# Fitting a helical minibinder to an AcrR family regulator

The starting design was a helical minibinder of 63 residues, aimed at an AcrR family transcriptional regulator from Actinomycetes. Modelling could not place it on the target with confidence. All structures and binding effects here were predicted by computer, and none was measured.

Target sequence: MNRALFDVAVTLLEKHGWEALNLDRIAEAAGVSRATVWRHGVTRTSVEGELRRQLAEDYRTLLWPVLTMPGTGADRLAAALDALCAVCDRHLALLAHSEMFLHDAPLVDDAGAEVNLLAPFVRILEDGTADGSLGPVAEPWPYAVVLFTSVTLPYVHVRVRHAEYGWTAERARAFVLGLVADGYRPRPRPLAP

Starting binder: GDDRIEEQLRLIAQVAGMLLAAETEEELDEVEREVREMMKDRKVDPFFRRKIEFKFEVMRRAR

Co-folded model of the target and the binder:
């Protein structure tokens, strides 16, 4: 895909949502003819497809090494949640205007293989239960869904929708991951309300 | 304001913690009931409300 036209389209998506991705708007924003945009095949469908492909590749690239890093399952979980925030940061335009990252649609990589967003977390939960670093998890799949969506949903929301309150990547990571850590670790008892 | 956003994030985390702590179907049913009451009494951003409701759907299918 033509990089310049793609970048213009992503900027339109970021600012105005999917409805802005049409031939006229892309051509105007890029300073080219409608025929040029048409000839390069830059459409809502092709832009979404490329963004989904890039998300799948980044997810694999950032999450796969965590599965085999040294340490316990708990160490890997913390690293995976941080990597998840990094994936969100690279794909805020898509995630702000789509529900796909939020469980609604499967991702497909360059080879046509389905990328399961929950599989790394299920594996980490199983490993952490086996090595004793995480508490027992009766059903790892639902646990992974709750954990995954408890990071991705609030993270993307504050980074995109509440920028006026200074929700940088550093701040969002600290706040969201801190709250989630309290939710998944066994604790002897609450300290105070 | 910023305080309202942080309060809603704490609600999301609290709901997640309650769901993760439930060990039986009866406890999960109680969590679902309690969370619905919590959301009834608060002005929850529709975006977060939809995502909390999705978590209930996932947990019910898994049972």
């Amino acid at each position: 895909m033509n990089r310049a036209l793609f970048d213009v389209a992503v900027t339109l998506l970021e600012k105005h949502g999917w409805e802005a991705l049409n031939l006229d708007r892309i051509a105007e924003a890029a300073g080219v003819s409608r025929a040029t945009v048409w000839r390069h095949g830059v459409t809502r469908t092709s832009v979404e497809g490329e963004l989904r492909r890039q998300l799948a590749e980044d997810y694999r690239t950032l999450l796969w090494p965590v599965l085999t890093m040294p340490g316990t399952g708990a160490d890997r979980l913390a690293a995976a949640l941080d990597a998840l925030c990094a994936v969100c940061d690279r794909h805020l335009a898509l995630l702000a205007h789509s529900e796909m990252f939020l469980h609604d649609a499967p991702l497909v990589d360059d080879a046509g293989a389905e990328v399961n967003l929950l599989a790394p977390f299920v594996r980490i939960l199983e490993d952490g239960t086996a090595d004793g670093s995480l508490g027992p998890v009766a059903e790892p799949w639902p646990y992974a869904v709750v954990l995954f969506t408890s990071v991705t949903l609030p993270y993307v929301h504050v980074r995109v929708r509440h920028a006026e309150y200074g929700w940088t990547a550093e701040r969002a990571r600290a706040f969201v991951l801190g709250l989630v850590a309290d939710g998944y670790r066994p604790r002897p008892r609450p300290l105070a309300p | 304001g910023d305080d309202r956003i942080e309060e809603q994030l704490r609600l999301i985390a609290q709901v997640a913690g309650m769901l993760l702590a439930a060990e039986t179907e009866e406890e999960l049913d109680e969590v679902e009931r309690e969370v619905r009451e919590m959301m009834k009494d608060r002005k929850v951003d529709p975006f977060f409300r939809r995502k909390i409701e999705f978590k209930f759907e996932v947990m019910r299918r898994a049972r």

Each step tried one or two swaps on the parent sequence, meaning the best design up to that point. Residues numbered up to 63 below belong to the binder, and all higher numbers belong to the target.

## Step 1: Glu6 to Asn and Phe54 to Asn

Glu6 sat in the binder's first helix and Phe54 in its third, neither with a known partner. With Asn at both positions, predicted binding appeared diminished. The variant also lacked a reliable pose, so contacts could not explain the drop.

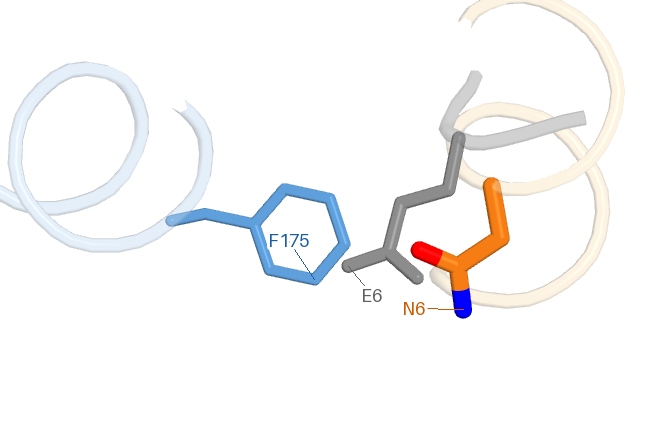
Glu6 to Asn near target Phe175, with the old binder laid onto the new pose, the old side chain gray, the new one orange and the target blue. The close-ups each come from a single predicted structure, whose polar contacts are dashed; a bond that most other predictions lack is treated as absent in the text.

## Step 2: Phe48 to Tyr

This swap added a hydroxyl to a third-helix ring whose contacts were unknown. Given Tyr48, the binder was expected to bind about as before. Its placement stayed uncertain, and the swap was not kept.

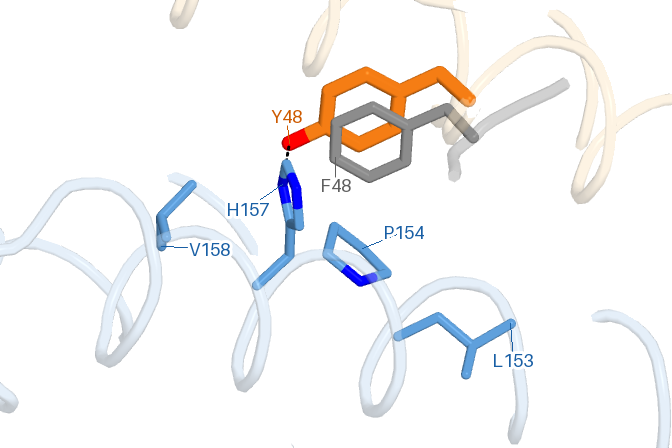
Phe48 to Tyr, with target Leu153, Pro154, His157 and Val158.

## Step 3: Ala62 to Arg

Ala62, near the end of the third helix, had no established contact. Our model estimated that Arg there left binding essentially unchanged. The long, positive side chain brought no dependable pose, and Ala stayed.

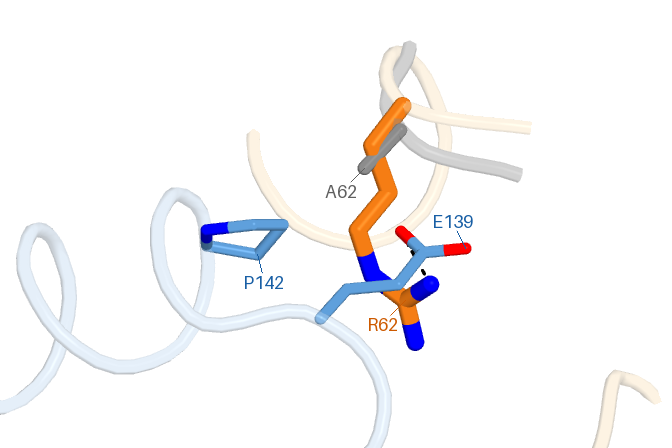
Ala62 to Arg, with target Glu139 and Pro142.

## Step 4: Glu6 to Met and Ala13 to Trp

Both swaps put more hydrophobic side chains on the first helix, at positions with no known partners. The variant's predicted affinity came out behind the parent's. With neither design firmly placed, the cause remained unclear.

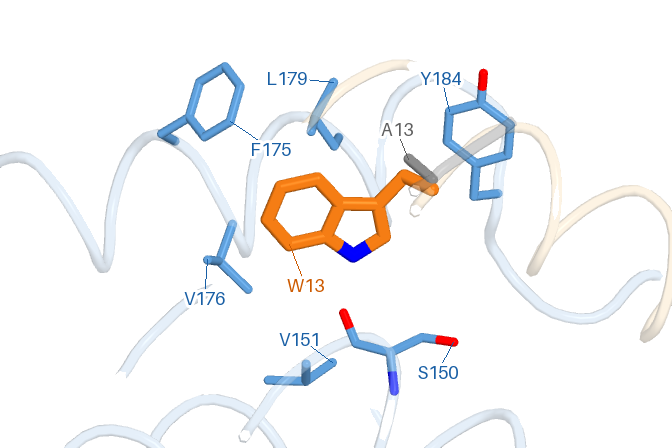
Ala13 to Trp, with target residues including Phe175, Leu179 and Tyr184.

## Step 5: Ile12 to Phe

Ile12 was another first-helix residue without an assignable contact. The modelled interface with Phe12 was likely better than the parent's, and this variant became the parent sequence.

The binder now had a credible pose, with the new ring against target Leu153 and Pro154. A flat aromatic side chain reaches farther than Ile, and probably covered this nonpolar patch well enough to settle the helix.

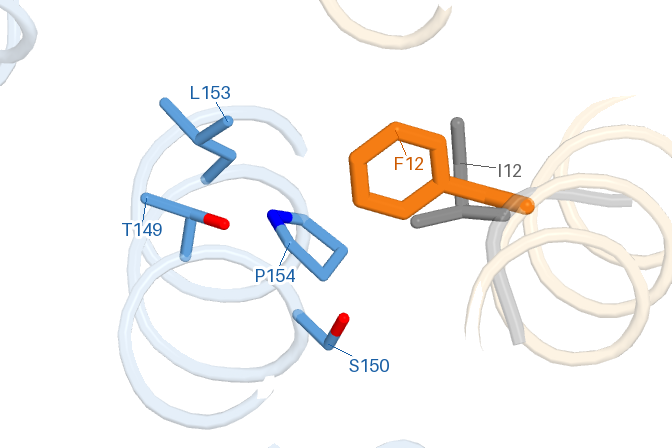
Ile12 to Phe, with target Thr149, Ser150, Leu153 and Pro154.

## Step 6: Glu6 to Asn and Leu9 to Ile

In the new parent, Glu6 lay against target Trp167 and Phe175 and formed a salt bridge with Arg171. Leu9 nestled among Pro154, Val158, Trp167 and Phe175. In the presence of Asn6 and Ile9, predicted binding appeared sharply diminished, and the pose became unreliable.

Asn is shorter than Glu and has no charge to pair with Arg171. Ile branches closer to the backbone than Leu and may have fitted the hydrophobic cluster poorly. Either swap could have been responsible.

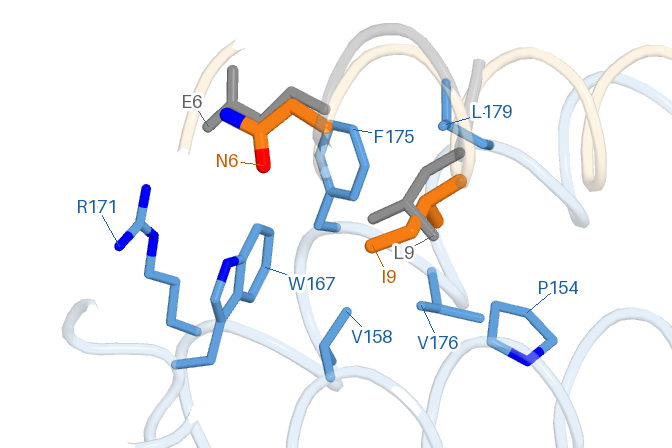
Leu9 to Ile and Glu6 to Asn, with target residues including Val158, Trp167, Arg171 and Phe175.

## Step 7: Leu9 to Phe and Ala21 to Thr

Leu9 occupied that same cluster, while Ala21, at the end of the first helix, only grazed target Arg187. Given Phe9 and Thr21, the binder was expected to bind far worse. It could no longer be placed with confidence. Ala21 had little contact to lose, so a ring too bulky for Leu9's space was the likelier, though unproven, cause.

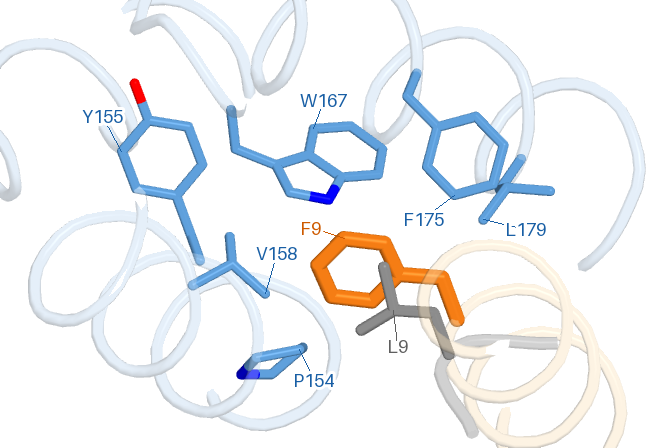
Leu9 to Phe, with target residues including Pro154, Val158, Trp167 and Phe175.

## Step 8: Leu9 to Pro and Glu23 to Gln

Here the well-packed Leu9 was swapped along with Glu23, a loop residue that brushed target Arg189. Our model estimated that the pair greatly diminished binding, and it found no trustworthy pose. Pro lacks both Leu's reach and the backbone NH that a helix needs for hydrogen bonding, so it probably mattered more than the loop swap.

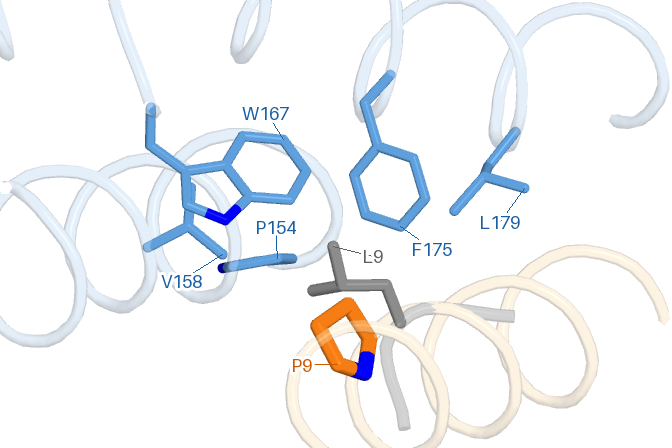
Leu9 to Pro, with target Pro154, Val158, Trp167, Phe175 and Leu179.

## Step 9: Phe48 to Tyr and Lys51 to Trp

On the third helix, Phe48 rested on target Pro154 and His157, and Lys51 on Met100 and Leu153. The predicted affinity of the double variant came out far ahead, and both swaps were carried forward.

Tyr48 kept the old ring's partners, while Trp51 lay against Glu99, Leu102 and Leu153. Binder Asp45 gained a hydrogen bond to His157, Ile5 shifted from Val158 to Tyr165, and Lys55 traded hydrogen bonds with Val146 and Thr149 for packing on Thr149.

A broad indole plausibly suited the two target leucines better than a flexible, charged Lys. Tyr48 alone had made little difference in step 2, but that parent had no settled pose, so the credit could not go to Trp51 with certainty.

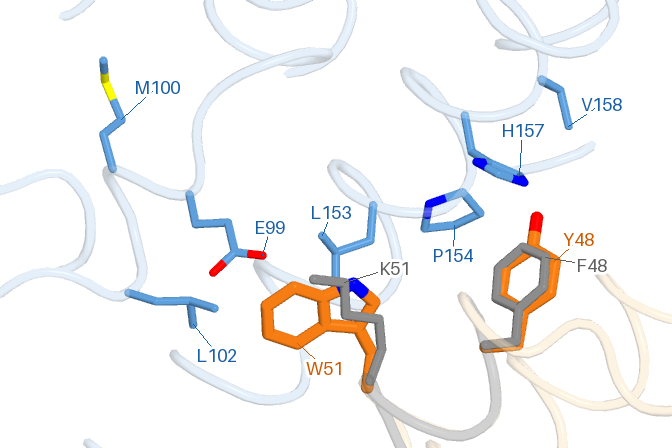
Lys51 to Trp and Phe48 to Tyr, with target residues including Leu102, Leu153, Pro154 and His157.

## Step 10: Asp2 to Tyr

At the start of the first helix, Asp2 touched target Tyr165, hydrogen-bonded to Trp167 and formed a salt bridge with Arg171. The modelled interface with Tyr2 was likely about equal to the parent's, so Asp stayed.

Tyr2 made no lasting contact, and binder Ile5 lost Tyr165, while Ala62 picked up Glu139. Asp2's polar bonds were apparently dispensable, perhaps because water competes for them at an exposed helix end and Glu6 could still serve Arg171.

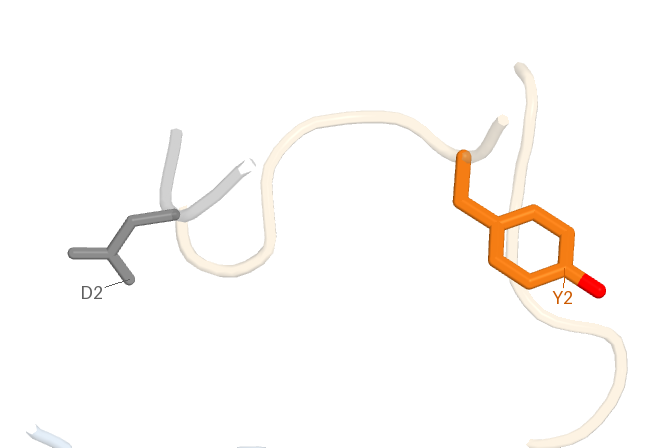
Asp2 to Tyr, with the old binder laid onto the new pose and no target residue close enough to draw.

## Step 11: Ala13 to His and Leu20 to Val

Along the first helix, Ala13 sat against target Leu179, and Leu20 against Tyr143, Val146 and Tyr184. With His13 and Val20, predicted binding appeared much weaker.

His13 touched Leu179 and Val180 and hydrogen-bonded to the Leu179 backbone, while the shorter Val20 no longer reached Tyr184. Binder Phe12 lost Leu153, and Lys55 returned to its earlier hydrogen bonds. A larger residue at 13 may have nudged the helix out of place, which would also fit Trp13 in step 4, but the loss of Leu20's reach could equally have contributed.

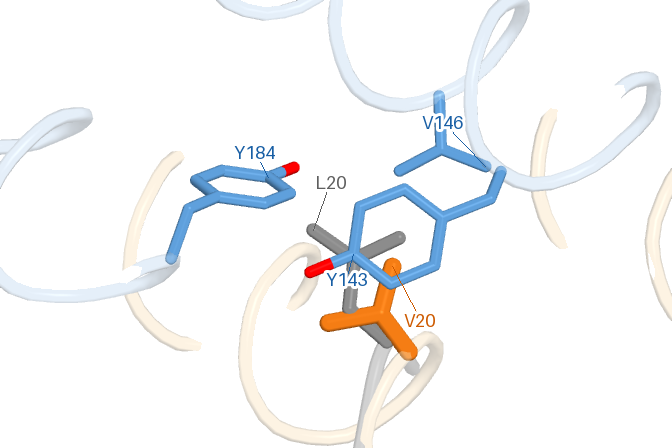
Leu20 to Val, with target Tyr143, Val146 and Tyr184.

## Step 12: Glu6 to Phe and Lys55 to Thr

Glu6 held its salt bridge to target Arg171 beside Trp167 and Phe175. Lys55, in the third helix, lay along Val146 and Thr149 and hydrogen-bonded to Ser150. Given Phe6 and Thr55, the binder was expected to bind far worse, and its position became uncertain again.

Like Asn and Met before it, Phe6 could not supply the negative charge. Thr55 was probably also too short to cover the surface Lys had reached, and the two effects could not be separated.

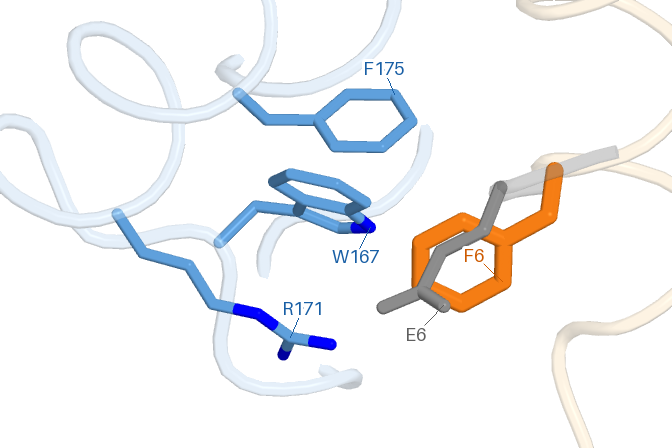
Glu6 to Phe, with target Trp167, Arg171 and Phe175.

## Step 13: Gly17 to Gln and Lys55 to Trp

Gly17, in the first helix, only skimmed target Gly183 and Tyr184, while Lys55 met Val146, Thr149 and Ser150. Our model estimated that the two swaps boosted binding, and both joined the parent sequence.

Gln17 reached Asp182 and Gly183. Trp55 covered Val146 and Ser150 and hydrogen-bonded to Thr149. Farther along, binder Val58 gained Trp141 and Ala62 gained Glu139. Gln favors a helix more than Gly does, and Trp offers a broad nonpolar face plus a hydrogen-bond donor, so either or both may have helped.

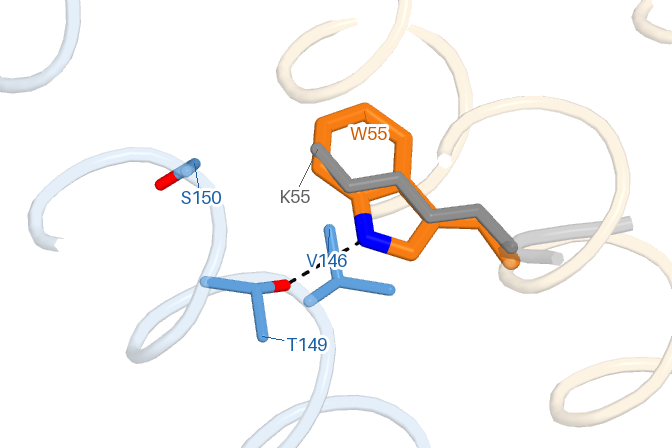
Lys55 to Trp, with target Val146, Thr149 and Ser150.

## Step 14: Leu9 to Ala and Glu23 to Asp

Leu9 still sat among target Pro154, Val158, Trp167 and Phe175, and Glu23 lightly touched Pro136 and Tyr143. The variant's predicted affinity came out behind the parent's.

The pose survived, but Ala9 reached only Phe175 and Asp23 had no steady partner. Binder Arg10 gained Phe175 and Trp51 gained Thr149, while Val58 lost Trp141. Ala probably left a gap in the cluster. Together with Ile, Phe and Pro, this suggested that the site wanted Leu's particular size and shape, although each was tried alongside another swap.

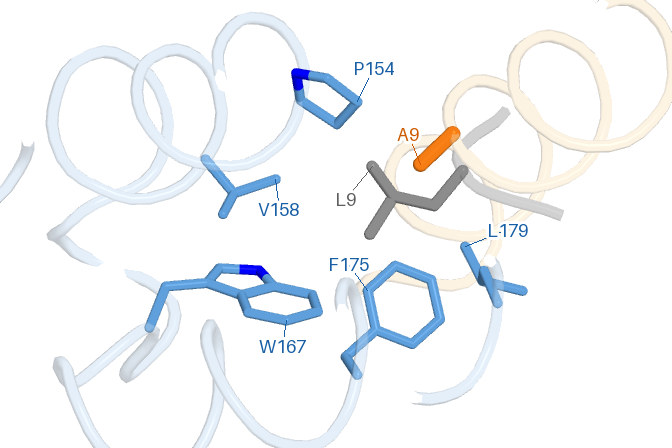
Leu9 to Ala, with target Pro154, Val158, Trp167, Phe175 and Leu179.

## Step 15: Phe54 to Trp

Phe54, in the third helix, lay against target Leu102 and Val145. The modelled interface with Trp54 was likely on a par with the parent's, and Phe stayed. The larger ring kept both partners and added Thr149, but binder Val58 lost Trp141. Phe may already have covered the useful nonpolar surface.

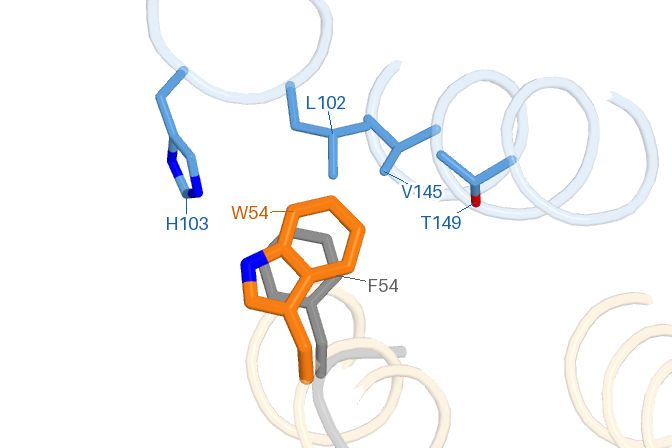
Phe54 to Trp, with target Leu102, His103, Val145 and Thr149.

## The final design

The best design came from step 13 and carried Ile12 to Phe, Gly17 to Gln, Phe48 to Tyr, Lys51 to Trp and Lys55 to Trp. It was predicted to bind far better than the start, with its first and third helices confidently placed on a mostly helical face of the target.

Final binder: GDDRIEEQLRLFAQVAQMLLAAETEEELDEVEREVREMMKDRKVDPFYRRWIEFWFEVMRRAR

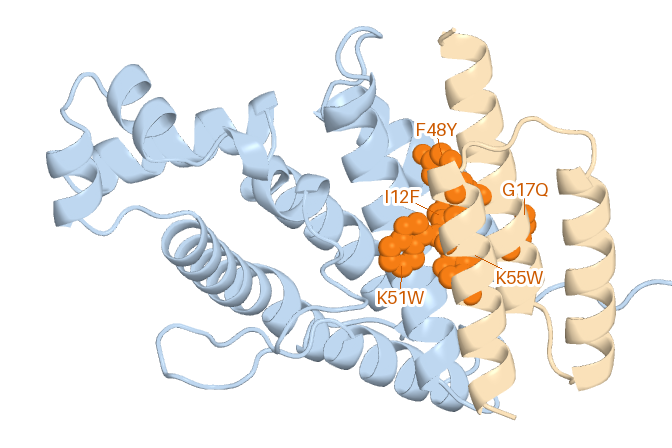
The final complex, with the target pale blue, the binder pale orange and the side chains that differ from the start as orange spheres.

## What this target wants

On the binder's first helix, the predictions favor Leu9 in the cluster of target Pro154, Val158, Trp167 and Phe175, and Phe12 over Leu153 and Pro154. Phe12 was the only swap to improve predicted binding on its own. Paired swaps also point to an acidic residue at 6 for Arg171, a small one at 13 against Leu179, Gln at 17 by Asp182 and Gly183, and a full-length Leu at 20 beside Tyr143 and Val146.

On the third helix, they favor a row of aromatics: Tyr48 at Pro154 and His157, Trp51 at Leu102 and Leu153, Phe or Trp at 54 against Leu102 and Val145, and Trp55 at Val146, Thr149 and Ser150. Binder Phe47, Val58 and Met59 extended this nonpolar face, but were never varied.

The predictions argue against reshaping Leu9, removing Glu6's charge, enlarging Ala13, or putting shorter side chains at 20, 54 or 55, though all of that evidence came from double swaps. Tyr2 and Arg62, near the chain ends, offered no predicted gain. Overall, the models favor broad rings on the target's nonpolar patches, with the closely fitted aliphatic residues left intact.